The target is a copper chaperone from a Saprospirales bacterium. Its binding site combines a patch of aromatic residues, cysteines and glycines with a neighbouring group of arginines.

Target sequence: MKSIILFFSIIAMGFSANAQYDHFSVRVDGLGCSFCAYGIESKFNELDGIKDIEVDLSSGTVTYKVSAGMEMDYELVKKMVDEAGYTTISVAIERADGTSGEYKVKKASDEAKMREASVKVYGNCGMCKDRIEKAALSVRGVESAKWDAESQTLEVIYNADRTNLNRVHRAVARVGHDTDEVTARDRVYNNLQECCKYERRD

Starting nanobody, numbered sequentially along its chain: QVQLQESGGGLVQAGGSLRLSCAASGNSISNWPVGWYRQAPGKEREFVAGIRGTIPVYADSVKGRFTISRDNAKNTVYLQMNSLKPEDTAVYYCAAYDTDEGYEYWGQGTQVTVSS

A model of the two together, with the target as the first chain:
């Protein structure tokens, strides 16, 4: 369920003997600006024992490992993220003893305002999927975005108090993909790789 | 629809100071992360300083010498550059990130030249 890549080194070692580290995957809201990686890395590096910090700005994810003896929990992670000026969406922890869990940081009002929606997004291929999903996820308040090329449908989960579907439509169009509500600018669409181009509606 | 305009660059002797401004028009950037970046000839653009809300972040190479600040009433972010070195010579760009739309706007850049 979590990115298999993030957990493969943990699972691939698959041995109690190599289990000296807990592995963390933290989804962070608002982590999309060009300097965001630097800011959050600087904060996490203030704590001794955190190793191998990586920031994926396209998914808003921070991954790292910690010596099992530290017993870092999600509340400390949330505190560090807050102090860096960001908001934690979720913390996935794989402990050295093989136990794991995912903690979604919830506010009662946030959960009550979550909405699911389907958005028609035109595209052809796996590169389209990656581009479309990243664009939708860059919108603050979008929790999940999954696009299917066959149905040309983007399934979005978002916080209606922080965003709306129009922002998702515009974000996807901004990267070159038409939706049923918003047409991408011709210049951006024409600069897509050929495998990503499709017959546009007129 | 945000336009960013840098100003305040120029020629200065080593040890001197400059204050760069990044003025925004078209929309407020008061809640937006804003960063300063620089690019020297033949080099890749590198991060200099950023501000998110009231929280500043600095590259190690400028920490203690540069100060980022924002004036929301003027829709402007500033970079105070003190104790300038020839190595600080570059085109300086500001960028503001619209977290609600998931989009980053960039200015055109301002030249800073530090003579030895």
């Amino acid at each position: 369920m979590k990115s298999i890549i993030l957990f493969f080194s943990i699972i691939a070692m698959g041995f109690s003997a190599n289990a000296q580290y807990d592995h963390f995957s933290v989804r962070v809201d608002g982590l999309g600006c060009s300097f965001c990686a630097y800011g959050i890395e600087s904060k996490f590096n203030e704590l001794d024992g955190i190793k191998d910090i990586e920031v994926d700005l396209s998914s808003g994810t921070v991954t790292y490992k910690v010596s099992a003896g530290m017993e870092m929990d999600y509340e400390l992670v949330k505190k560090m993220v807050d102090e860096a000026g960001y908001t934690t969406i979720s913390v996935a922890i794989e402990r050295a003893d093989g136990t794991s869990g995912e903690y979604k940081v919830k506010k009662a009002s946030d959960e009550a305002k979550m909405r699911e929606a389907s958005v028609k997004v035109y595209g052809n291929c796996g590169m389209c999927k990656d581009r479309i999903e990243k664009a939708a996820l860059s919108v603050r308040g979008v929790e999940s975005a999954k696009w299917d090329a066959e149905s040309q449908t983007l399934e979005v989960i978002y916080n209606a108090d922080r965003t709306n579907l129009n922002r998702v439509h515009r974000a996807v169009a901004r990267v070159g993909h038409d939706t049923d509500e918003v047409t991408a600018r011709d210049r951006v669409y024409n600069n897509l790789q050929e495998c990503c181009k499709y017959e546009r509606r007129d | 629809q945000v336009q960013l305009q840098e100003s305040g660059g120029g020629l200065v002797q080593a040890g001197g100071s400059l204050r760069l401004s990044c003025a925004a028009s078209g929309n407020s950037i008061s809640n937006w992360p804003v960063g300063w970046y620089r690019q020297a000839p033949g080099k890749e653009r590198e991060f200099v300083a950023g501000i998110r809300g009231t929280i500043p972040v600095y590259a190690d190479s400028v920490k203690g010498r540069f100060t980022i600040s924002r004036d929301n009433a003027k829709n402007t972010v500033y970079l105070q550059m003190n104790s300038l070195k020839p190595e600080d010579t570059a085109v300086y760009y500001c960028a503001a990130y619209d977290t609600d739309e998931g989009y980053e706007y960039w200015g055109q850049g301002t030249q800073v030249t530090v003579s030895s």

All structures and outcomes described here were computed, and none was measured in the laboratory.

In the starting design, the binder's framework residues Tyr37 and Phe47 lay against target Phe35, while Glu101 in CDR3 formed salt bridges with target Arg167, Arg170 and Arg174. Each new design was made from the running best and compared with it.

The first design combined G50N in CDR2 with G102P in CDR3 and scored below the start. Binder Gly50 had only grazed target Phe35, and the backbone of binder Gly102 had hydrogen-bonded to target Ser138. The variant had no reliable pose, but proline may have restricted a loop conformation that glycine allowed.

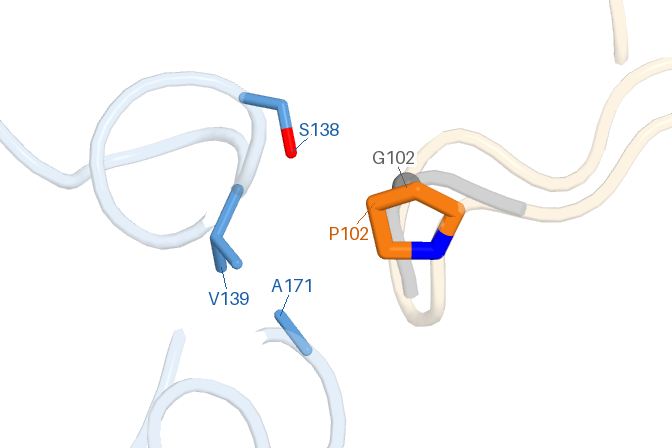
G102P near target Ser138, Val139 and Ala171, with the old side chain gray, the new one orange and target residues blue. Here and below, any dashes link polar atoms that lie close in one sampled model; the text goes by what most predictions agree on, which may be fewer bonds.

With Y58R in CDR2 and Y97R in CDR3, predicted affinity fell sharply. Binder Tyr58 had bonded through its backbone to target Tyr38, and binder Tyr97 had covered target Gly32 and Cys33. No dependable pose emerged. A flexible, charged arginine was plausibly a poor substitute for a flat ring against such small residues.

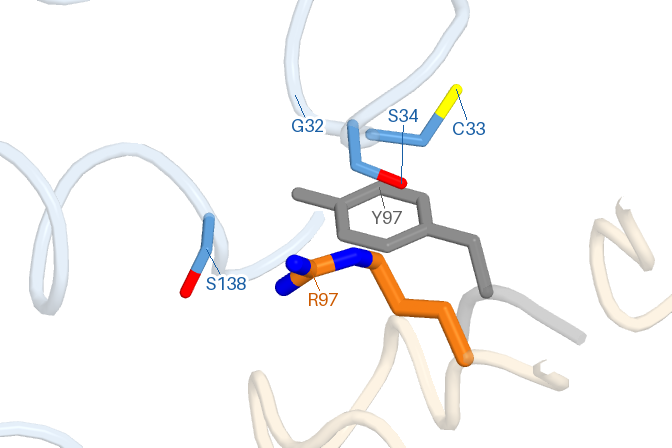
Y97R beside target Gly32, Cys33, Ser34 and Ser138.

The swaps G50Y in CDR2 and T99D in CDR3 were predicted to be advantageous and gave a new running best. Where glycine had offered almost nothing, Tyr50 packed against target Phe35 and Gly39 and hydrogen-bonded to target Tyr86. Binder Asp99 kept threonine's packing and backbone hydrogen bond with target Arg140 and added a salt bridge. Either the filled space or the charge pairing could explain the gain.

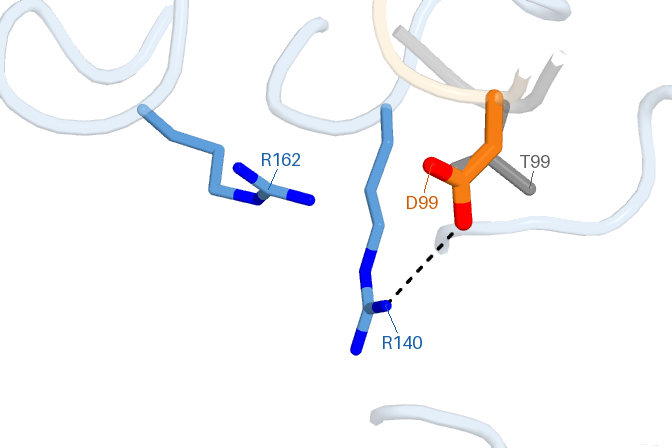
T99D with target Arg140 and Arg162.

A design carrying Y97S and E104H, both in CDR3, scored far below the running best. Binder Tyr97 had rested on target Gly32 and Cys33 and bonded to the backbone of target Ser138, while binder Glu104 had bonded to target Ser34. The variant could not be placed confidently, and serine was probably too short to span tyrosine's contacts.

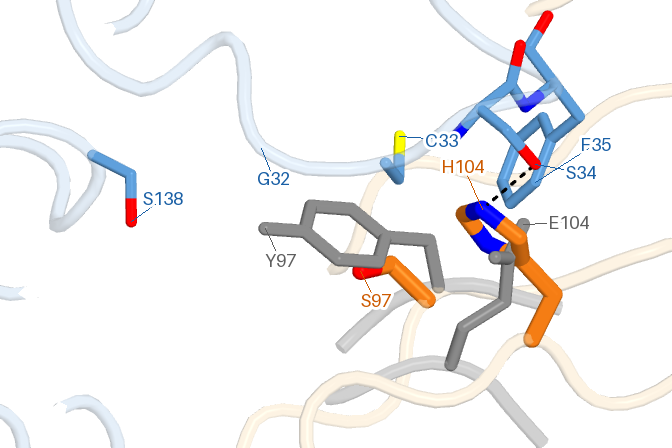
E104H and Y97S near target Gly32, Cys33, Ser34 and Ser138.

After P33I and G35P in CDR1, the nanobody was predicted to bind worse. Ile33 packed on target Phe35 as proline had, and the new Pro35 pressed on a ring that glycine had hardly reached. However, binder Phe47 lost that ring and binder Tyr37 lost its hydrogen bonds to target Ser34, suggesting that the added packing displaced useful framework contacts.

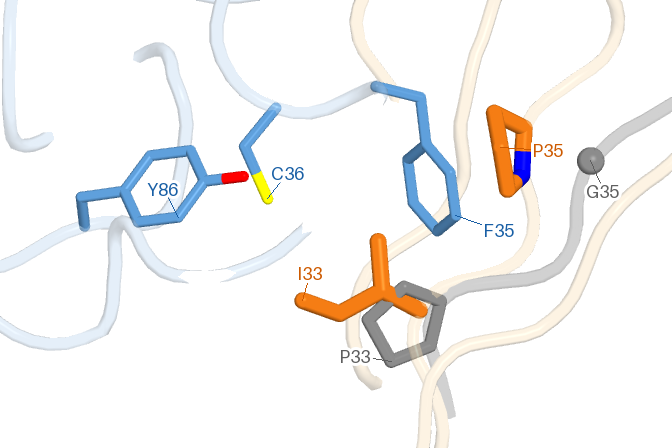
P33I and G35P beside target Phe35, Cys36 and Tyr86.

Pairing I51V with R52N in CDR2 raised predicted affinity, and both swaps were carried forward. Binder position 51 made no steady target contact before or after. Asn52 preserved arginine's hydrogen bond to the backbone of target Gly85, gave up its packing on target Gly85 and Tyr86, and removed a positive charge near target Arg140. Relief of repulsion was a likely contributor, although the pose also shifted.

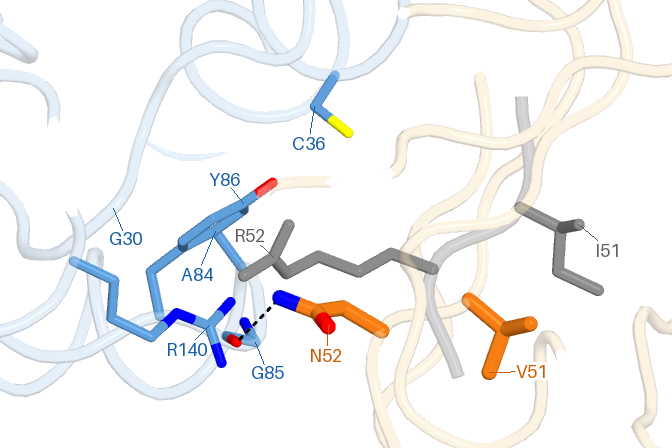
R52N and I51V with target Gly85, Tyr86 and Arg140.

The design with Y50L and Y97T was expected to be a much weaker binder. By then, binder Tyr50 lay against target Phe35, Cys36, Gly39 and Tyr86 and bonded to the backbone of target Ala84, while binder Tyr97 touched target Gly32, Cys33 and Phe35. The smaller replacements presumably could not cover this surface, and no trustworthy pose was found.

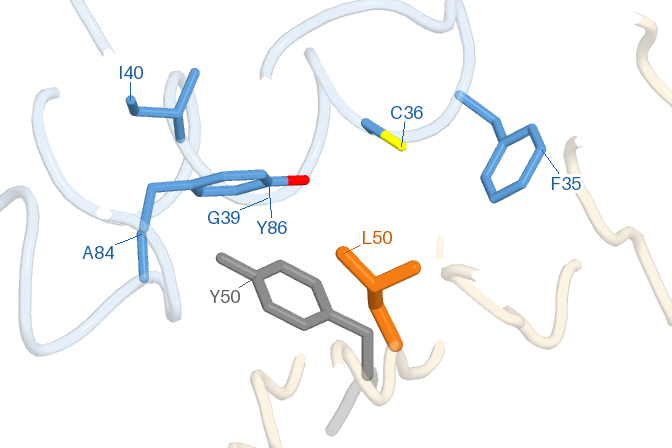
Y50L among target Phe35, Cys36, Gly39 and Tyr86.

Y50F together with N52P was predicted to be severely damaging. Phenylalanine kept the ring but lacked tyrosine's hydroxyl, and proline lacked asparagine's amide, so the hydrogen bonds to the backbones of target Ala84 and Gly85 were both at risk. Proline might also have distorted CDR2. With the pose uncertain, these explanations could not be separated.

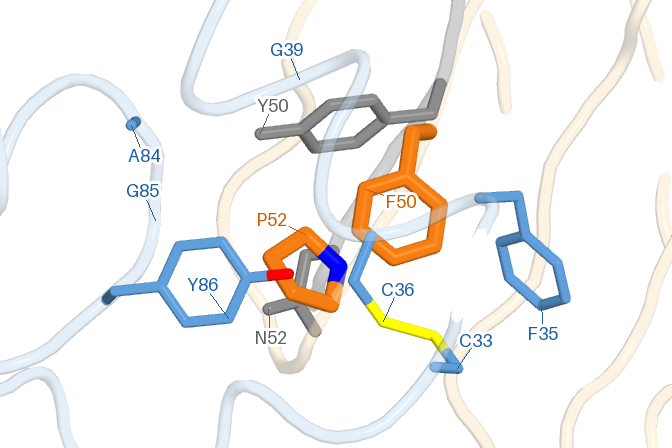
Y50F and N52P near target Phe35, Ala84, Gly85 and Tyr86.

When A96F and E104P were introduced into CDR3, predicted affinity fell steeply. Binder Ala96 had only brushed target Phe35, whereas binder Glu104 had packed on target Ser34 and Phe35 and bonded to the serine's side chain and backbone. The variant had no convincing pose, perhaps because those bonds were lost or the added ring crowded the loop.

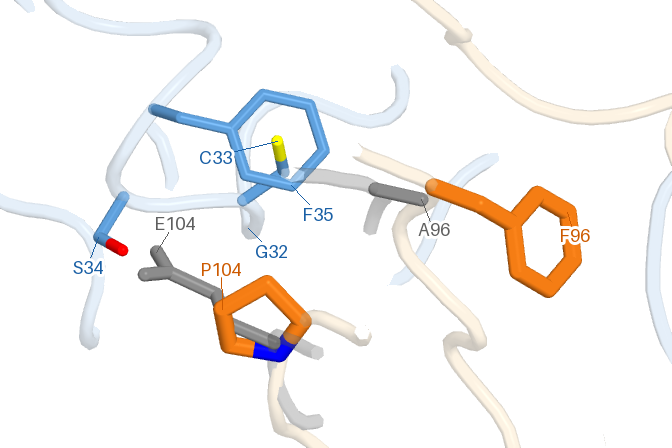
E104P and A96F beside target Cys33, Ser34 and Phe35.

Two swaps to leucine, G35L in CDR1 and D99L in CDR3, scored far below the running best. Binder Gly35 had scarcely touched target Phe35, and binder Asp99 had formed a salt bridge with target Arg140. Added bulk at the first position or lost charge at the second may have mattered, but the new contacts could not be established.

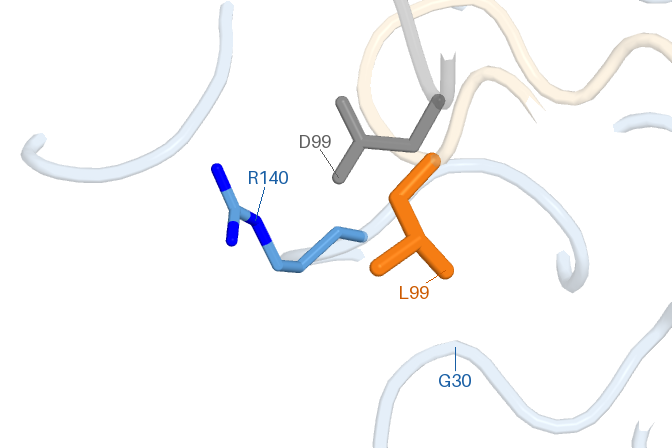
D99L with target Gly30 and Arg140.

The CDR3 pair D99Q and G102Y was predicted to bind worse. Binder Gln99 lost the salt bridge to target Arg140 and made no steady contact in its place. Whereas glycine had just skimmed target Arg174, binder Tyr102 packed on target Ala171 and Arg174 and bonded to the backbone of target Arg167. These additions apparently did not compensate.

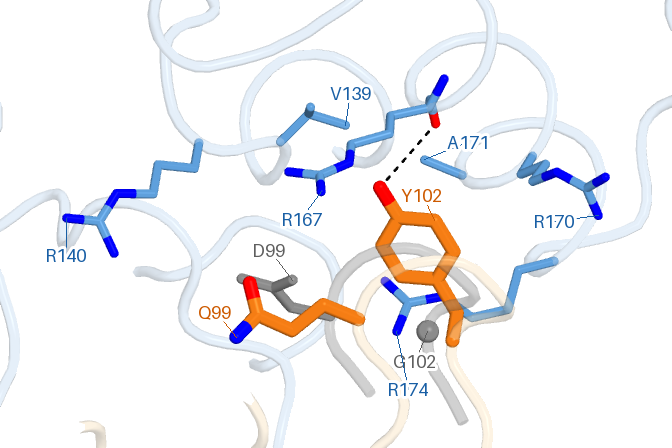
G102Y and D99Q near target Arg140, Arg167, Ala171 and Arg174.

With I55Q in CDR2 and E104K in CDR3, a much weaker binder was expected. Binder Ile55 had packed on target Gly85, and binder Glu104 had held target Ser34 through hydrogen bonds. Lysine's charged amine cannot accept such bonds as a carboxylate can, a possible explanation that remained unconfirmed without a reliable pose.

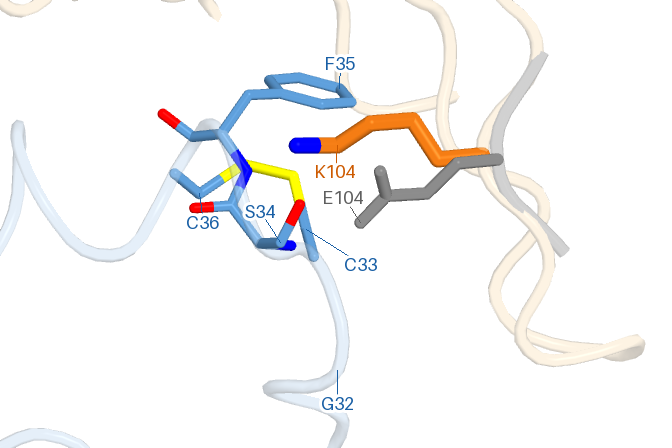
E104K laid onto the earlier design's pose, beside target Cys33, Ser34 and Phe35.

P56Y in CDR2 and E101Q in CDR3 lowered predicted affinity greatly. Binder Pro56 had lightly touched target Glu83, and tyrosine found no steady partner. Binder Gln101 retained glutamate's backbone hydrogen bond to target Arg174, and the pose shifted. These contacts did not account for so large a fall, though removing a negative charge near the target's arginines may have contributed.

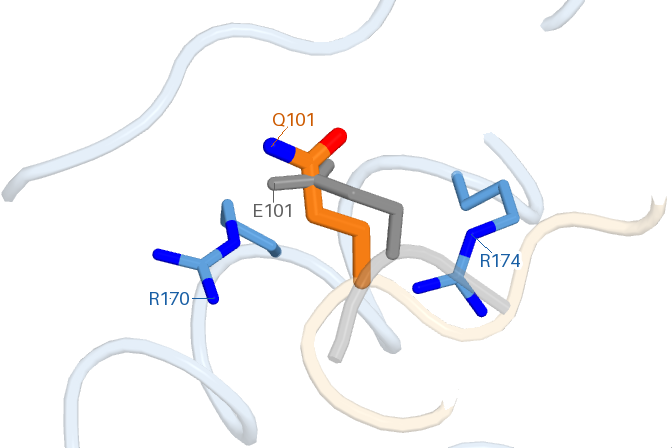
E101Q with target Arg170 and Arg174.

A design with A95E and D99W in CDR3 scored above the running best and replaced it. Binder Glu95 packed on target Phe35, as alanine had. Binder Trp99 exchanged aspartate's salt bridge for packing on target Tyr86 and Arg140 and a backbone hydrogen bond with that arginine. In the shifted pose, binder Tyr50 bonded to target Tyr86 and the backbone of target Gly39. A broad indole ring plausibly suited both the aromatic and the cationic neighbour, although neither swap was tested alone.

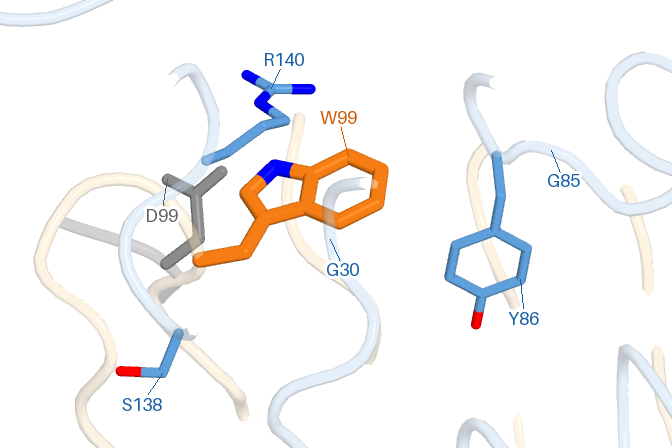
D99W among target Gly85, Tyr86, Ser138 and Arg140.

The combination of Y50D and E95T was predicted to bind far worse. Both replaced residues had packed on target Phe35, and binder Tyr50 had also engaged target Gly39 and Tyr86. No pose could be assigned with confidence. A short, charged aspartate was probably ill suited to this largely nonpolar patch.

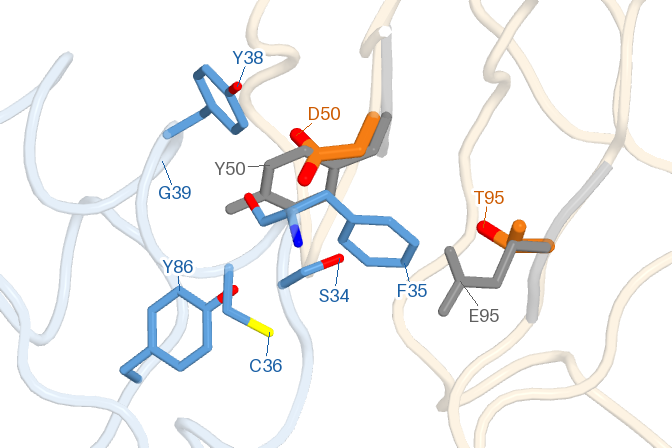
Y50D and E95T laid onto the earlier design's pose, near target Phe35, Gly39 and Tyr86.

The swaps N52H and E95W were predicted to be strongly damaging. Binder His52 packed on target Gly85 and Tyr86 but lost asparagine's bond to the glycine's backbone, while binder Trp95 reached target Cys33 as well as Phe35. Meanwhile, binder Pro33 lost target Phe35, and binder Tyr37 lost its hydrogen bonds to target Ser34 and Phe35. The larger rings seemed to gain packing at the expense of established contacts.

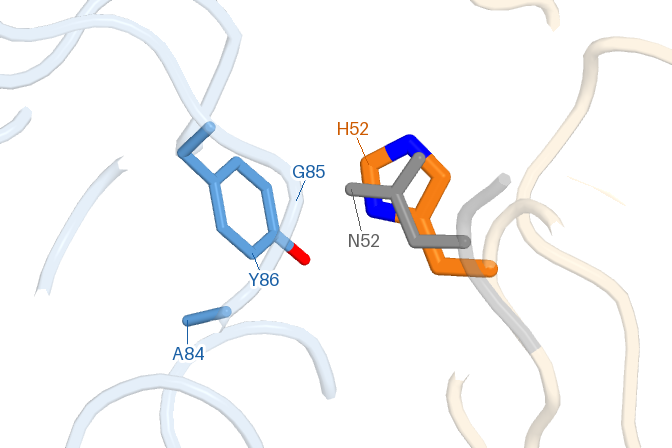
N52H beside target Ala84, Gly85 and Tyr86.

The best design overall was the one that introduced A95E and D99W. It differed from the start by G50Y, I51V, R52N, A95E and T99W, had a confidently modelled interface, and was predicted to bind far better.

Final sequence: QVQLQESGGGLVQAGGSLRLSCAASGNSISNWPVGWYRQAPGKEREFVAYVNGTIPVYADSVKGRFTISRDNAKNTVYLQMNSLKPEDTAVYYCEAYDWDEGYEYWGQGTQVTVSS

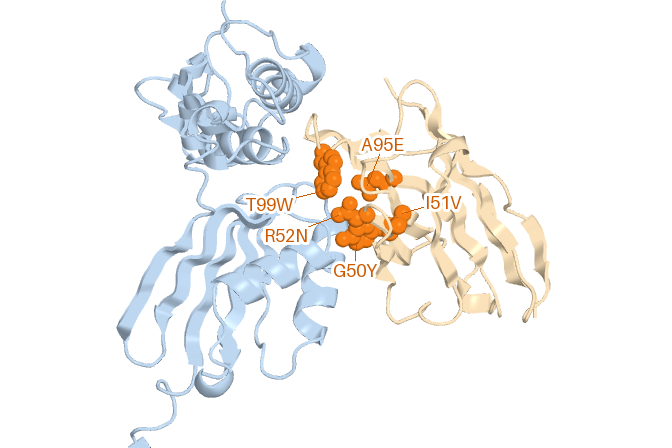
The final complex, with the target pale blue, the binder pale orange and side chains that differ from the start as orange spheres.

Taken together, the predictions favored surrounding target Phe35 with binder Pro33, Tyr37, Phe47, Tyr50 and Glu95. They favored tyrosine at binder positions 50 and 97, where it supplied both packing and hydrogen bonds, and a small, neutral hydrogen-bonding residue at 52. Toward the target's arginines, the preferred arrangement was binder Trp99 packed against target Arg140, with acidic residues at binder positions 100 and 101 supplying salt bridges.

The predictions disfavored new prolines, larger residues at binder positions 35 and 102, and added bulk that cost binder Tyr37 its hydrogen bonds. Every design that replaced binder Glu104 also scored far lower, although that residue was not among the main contacts of the final interface. Because all swaps came in pairs, these preferences for individual positions remained inferences.